# Nanobody variants against a response regulator

The target was a response regulator transcription factor from Actinomycetes.

Target sequence: MTERLMDLVSTGRATASPDPRLDRLSEREVEVLTRVGLGETNDEIASALHLSPATARTYVSRILAKLSARDRPELVVIAHRSGLVR

Starting nanobody, numbered sequentially along the chain: QVQLVESGGSLVQPGGSLRLSCAASGRTSSIKTMGWFRQAPGKEREFVAAIILIVGNTNYADSAKGRFTLSRDNTKNTVYLQMNSLKPDDTAVYYCAAAERFNILLERFPNLYWGQGTQVTVSS

Nothing here was measured in an experiment; all structures and effects on binding were predicted by computation.

1. F102D+L105G, in the nanobody's CDR3, came out behind the starting template in the prediction. Both replacements removed large hydrophobic side chains, but neither design could be placed reliably on the target, so contacts could not explain the loss. The variant was dropped.

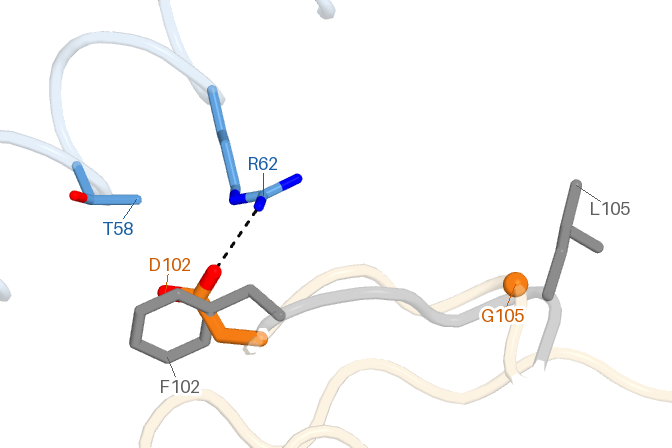
F102D+L105G near target T58 and R62, with the old binder laid onto the new pose, old side chains in gray, new ones in orange and target residues in blue. In every panel, a dashed line is a polar contact in that particular model; the description keeps to bonds found in a majority of the models.

2. N57W, in CDR2, was predicted to bind worse than the template and was set aside. A small amide became a bulky indole, but the binding geometry remained too uncertain to show why that mattered.

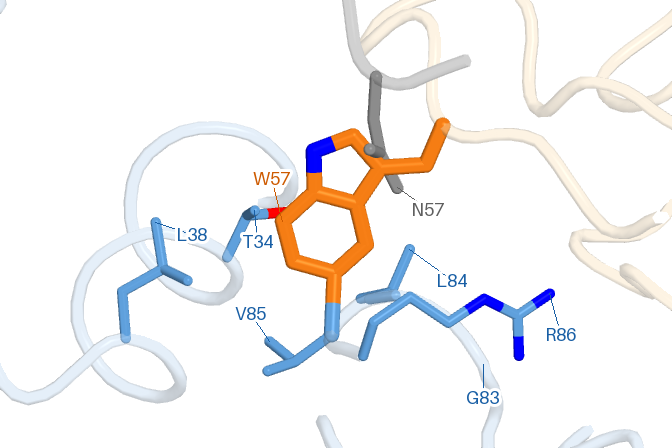
N57W with target T34, L38 and G83 through R86.

3. F102Y+N103R was expected to hurt binding, leaving the template unchanged. The pair added a hydroxyl and a positive charge to CDR3. No dependable pose emerged, and the two effects could not be separated.

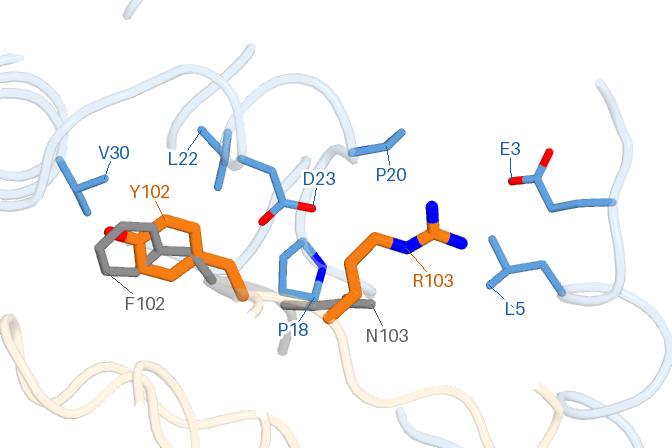
F102Y+N103R near target P18, P20, L22 and D23, with the old binder laid onto the new pose.

4. F102V fell behind the template in the prediction and was discarded. Losing the aromatic ring may have removed useful nonpolar surface, although no trustworthy contacts were available to support that inference.

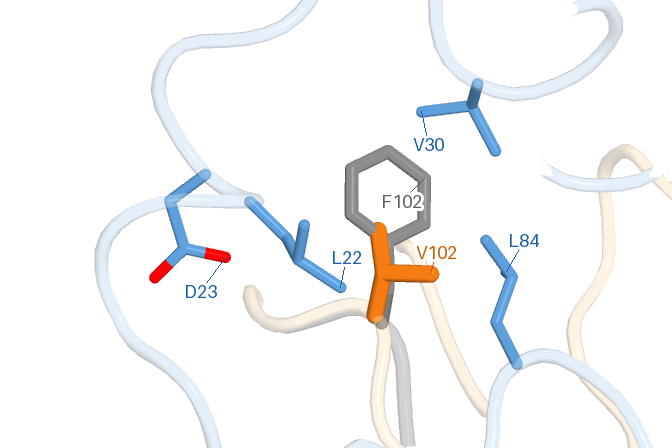
F102V with target L22, D23, V30 and L84.

5. N57T was predicted to bind far better and became the template. Where N57 had given no reliable pose, T57 donated or accepted a hydrogen bond at the backbone of target L84 and rested against target L84 and R86. Threonine carries a hydroxyl and a methyl close to its own backbone, which probably suited a close approach to this target loop.

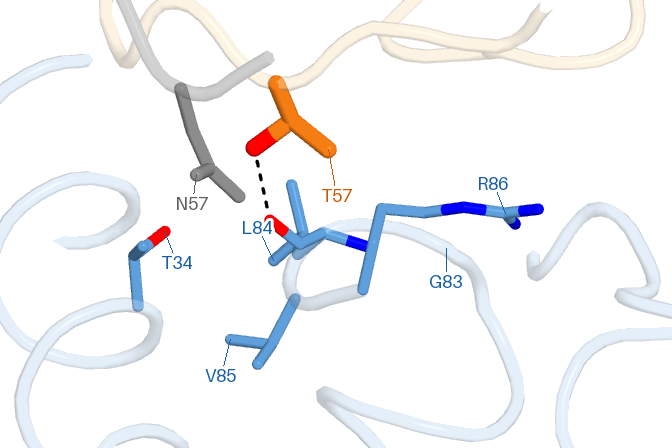
N57T beside target T34 and G83 through R86.

6. With T57L, predicted binding was worse, so threonine stayed. Leucine lost the hydrogen bond and touched target V85 instead of L84 and R86. As the pose shifted, binder R101 and F102 gained contacts with target P18 and L84, respectively, but binder K32 lost its salt bridge to target E27, and binder I52 and I54 lost some packing. Binder K65 also approached the similarly charged target R86. The larger, nonpolar side chain apparently unsettled the wider interface.

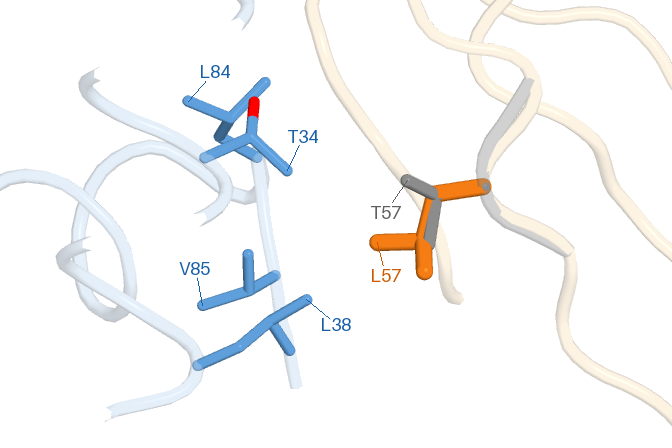
T57L near target T34, L38, L84 and V85, with the old binder superposed on the new pose.

7. N103V came out far behind in the prediction and was not kept. The template's N103 lay against target P18, whereas the variant had no well-defined pose. Valine would seem a reasonable partner for a proline ring, so the loss suggested that polarity also mattered here.

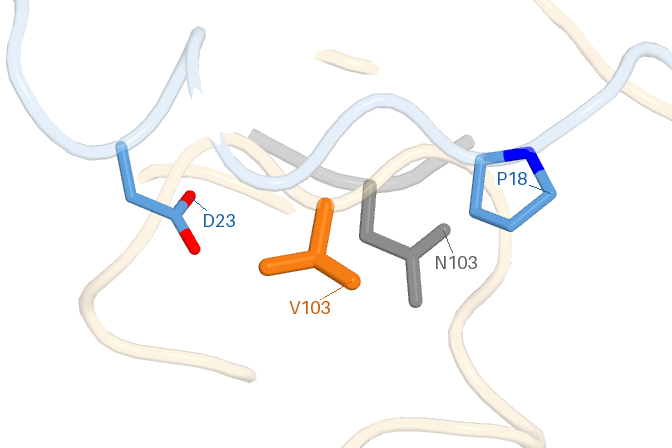
N103V with target P18 and D23.

8. T57A+F102Y was predicted to bind worse, and the template stood. A57 still touched target L84 but gave up the hydrogen bond and the contact with target R86. F102 had met target L22, E27 and V30; Y102 kept only L22 and V30, and the salt bridge from binder K32 disappeared. The missing hydroxyl at position 57 was a plausible cause, but neither replacement was isolated.

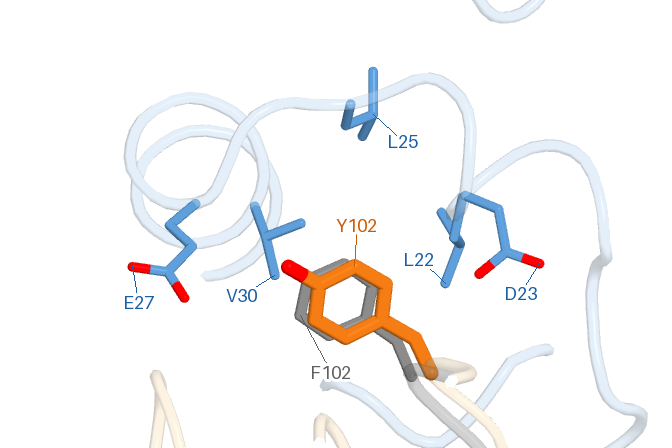
F102Y among target L22, D23, L25, E27 and V30.

9. T57I was expected to hurt binding greatly and was rejected. Threonine's hold on target L84 and R86 gave way to an uncertain pose. Isoleucine shares threonine's β-branching but is larger and lacks a hydroxyl, so branching alone seemed insufficient.

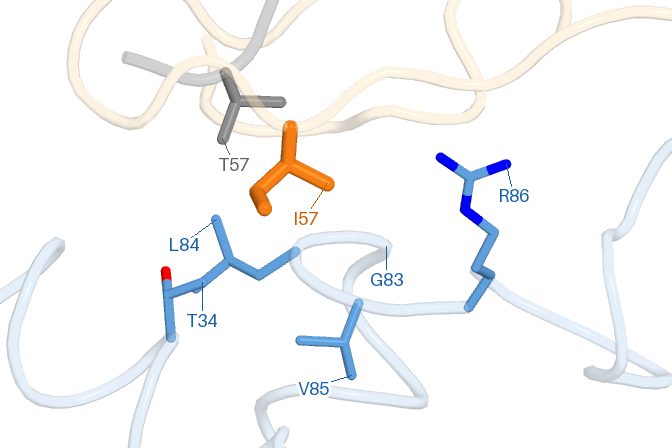
T57I beside target T34 and G83 through R86.

10. I54L, in CDR2, left predicted binding about level and was not adopted. Leucine kept isoleucine's contacts with target E27 and E31 and added V30 on the same helix. In a shifted pose, binder I104 formed a backbone-to-backbone hydrogen bond with target G83, and binder N59 reached target R86. These gains may have been offset, because binder K32 lost its salt bridge, and binder V55 and T57 stopped packing against target V30 and L84, respectively.

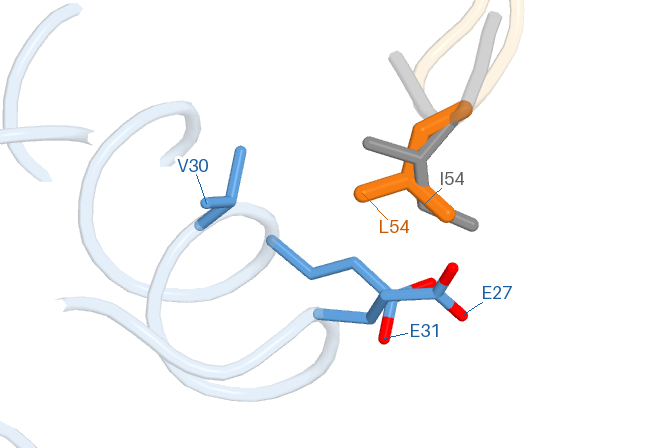
I54L with target E27, V30 and E31.

11. The prediction put I52Y+T57I far behind the template, which was retained. Both original CDR2 residues had contacted target L84, and the variant could not be positioned with confidence. Since T57I alone had caused a large loss, the effect of I52Y remained unknown.

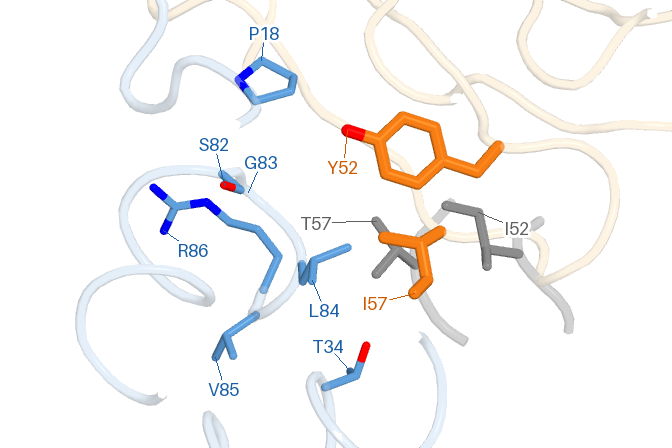
I52Y+T57I near target P18, T34 and S82 through R86.

12. F102M was predicted to bind far worse and was dropped. The phenyl ring had nestled against target L22, E27 and V30, while methionine yielded no dependable pose. Together with F102V, this suggested that a flat, rigid ring offered something that hydrophobicity alone did not.

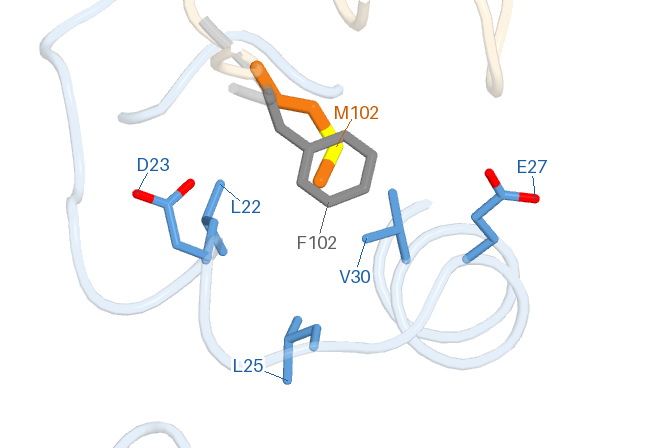
F102M among target L22, D23, L25, E27 and V30.

13. K32N+I104L came out far behind in the prediction, and neither replacement was kept. In the template, K32 of CDR1 paired with target E27, and I104 of CDR3 lay against target G83. The variant's placement was unresolved, and the lost charge, the altered branching or both could have been responsible.

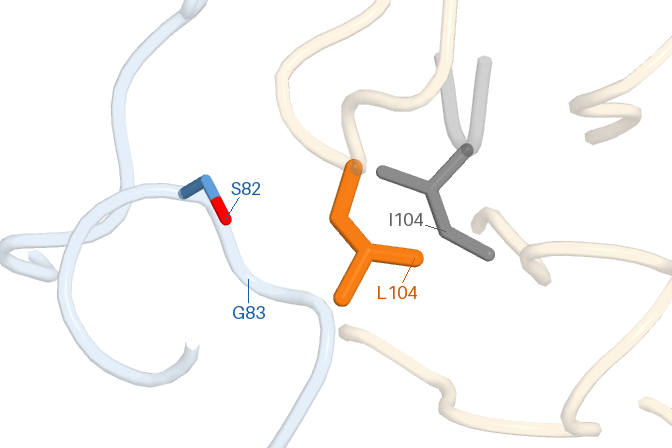
I104L next to target S82 and G83.

14. I54L+F102Y came out ahead in the prediction and became the template. L54 added target V30 to its E27 and E31 contacts, while Y102 kept target V30 and exchanged L22 and E27 for L84. The pose shifted much as in variant 10, gaining the backbone bond between binder I104 and target G83 and losing the K32 salt bridge and the same packing by binder V55 and T57. Because I54L alone had been neutral, tyrosine appeared to supply the advantage in this setting. Its presence in variants 3 and 8 showed that it did not ensure a gain with other partners.

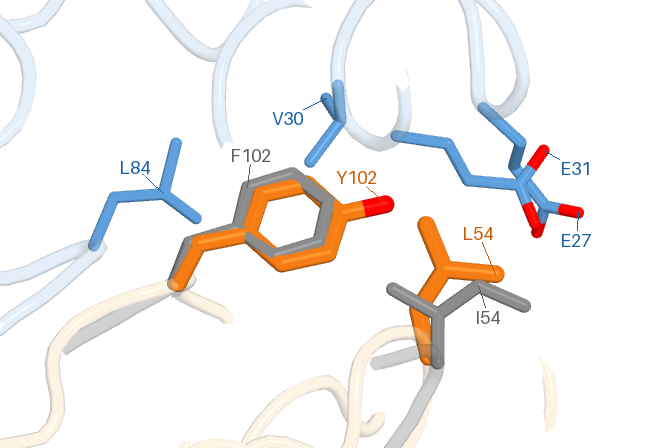
I54L+F102Y with target E27, V30, E31 and L84, the old binder overlaid on the new pose.

15. Y102N+E107D was expected to hurt binding and was not carried forward. Tyrosine had packed against target V30 and L84, but the shorter asparagine only grazed those residues and G83. Binder position 107 made no persistent target contact before or after. Loss of the ring was therefore the likelier cause, although E107D could not be excluded. A new contact between binder T57 and target V85 evidently did not compensate.

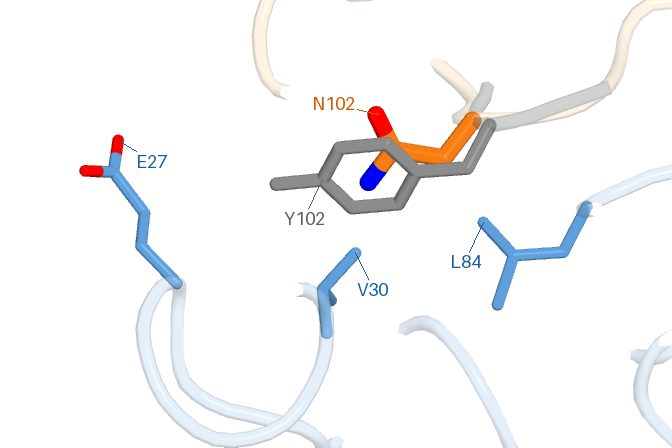
Y102N near target E27, V30 and L84.

16. N103T was predicted to bind far better and became the template. N103 had formed a hydrogen bond to the backbone of target S82; threonine preserved it while also packing against target P18. Binder T57 gained packing with target L84 and V85, and binder L105 with target A16, although Y102 lost its contact with target L84. Threonine probably served both neighbors at once, offering nonpolar surface to the proline and, unlike valine, a hydroxyl to the backbone.

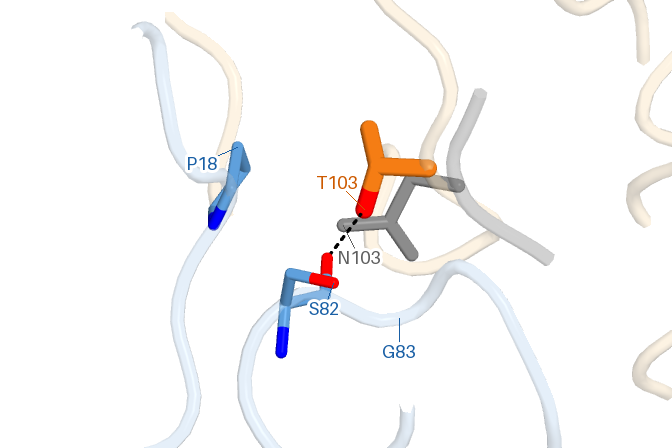
N103T with target P18, S82 and G83.

The best design overall carried I54L+N57T+F102Y+N103T. It was predicted to bind far better than the starting nanobody, with a confidently modelled interface.

Final sequence: QVQLVESGGSLVQPGGSLRLSCAASGRTSSIKTMGWFRQAPGKEREFVAAIILLVGTTNYADSAKGRFTLSRDNTKNTVYLQMNSLKPDDTAVYYCAAAERYTILLERFPNLYWGQGTQVTVSS

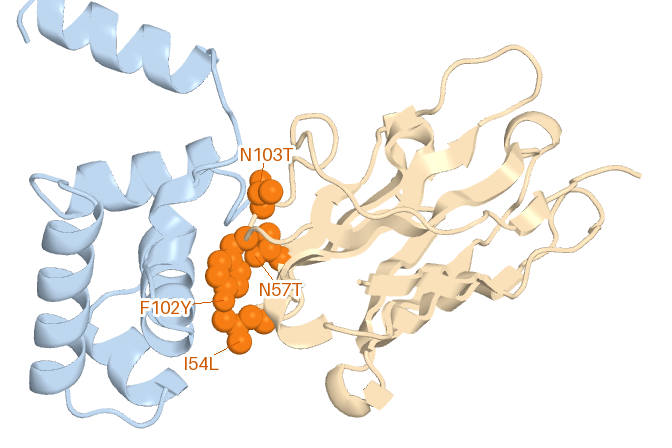
The whole final complex, with the target in pale blue, the binder in pale orange and side chains that differ from the start as orange spheres.

The predictions favored a binder that hydrogen-bonded to the target backbone from S82 to R86. Threonines at binder positions 57 and 103 gave the largest gains, each combining such a bond with compact packing. Binder I104 and T58 added hydrogen bonds to target G83 and R86, respectively, and binder I52 covered target L84.

At the target helix bearing V30, the predictions favored an aromatic ring at binder position 102, best as tyrosine paired with L54, while binder V55 met target E31 and T34. Binder R101, L105, R108 and F109 gathered around target P18, with R101 also forming a salt bridge to target D23, though none of these four was varied alone.

The predictions disfavored bulky or purely nonpolar side chains at binder position 57, valine at 103 and nonaromatic residues at 102. Asparagine trailed threonine at both 57 and 103, suggesting that these sites needed a short side chain able both to hydrogen-bond and to pack.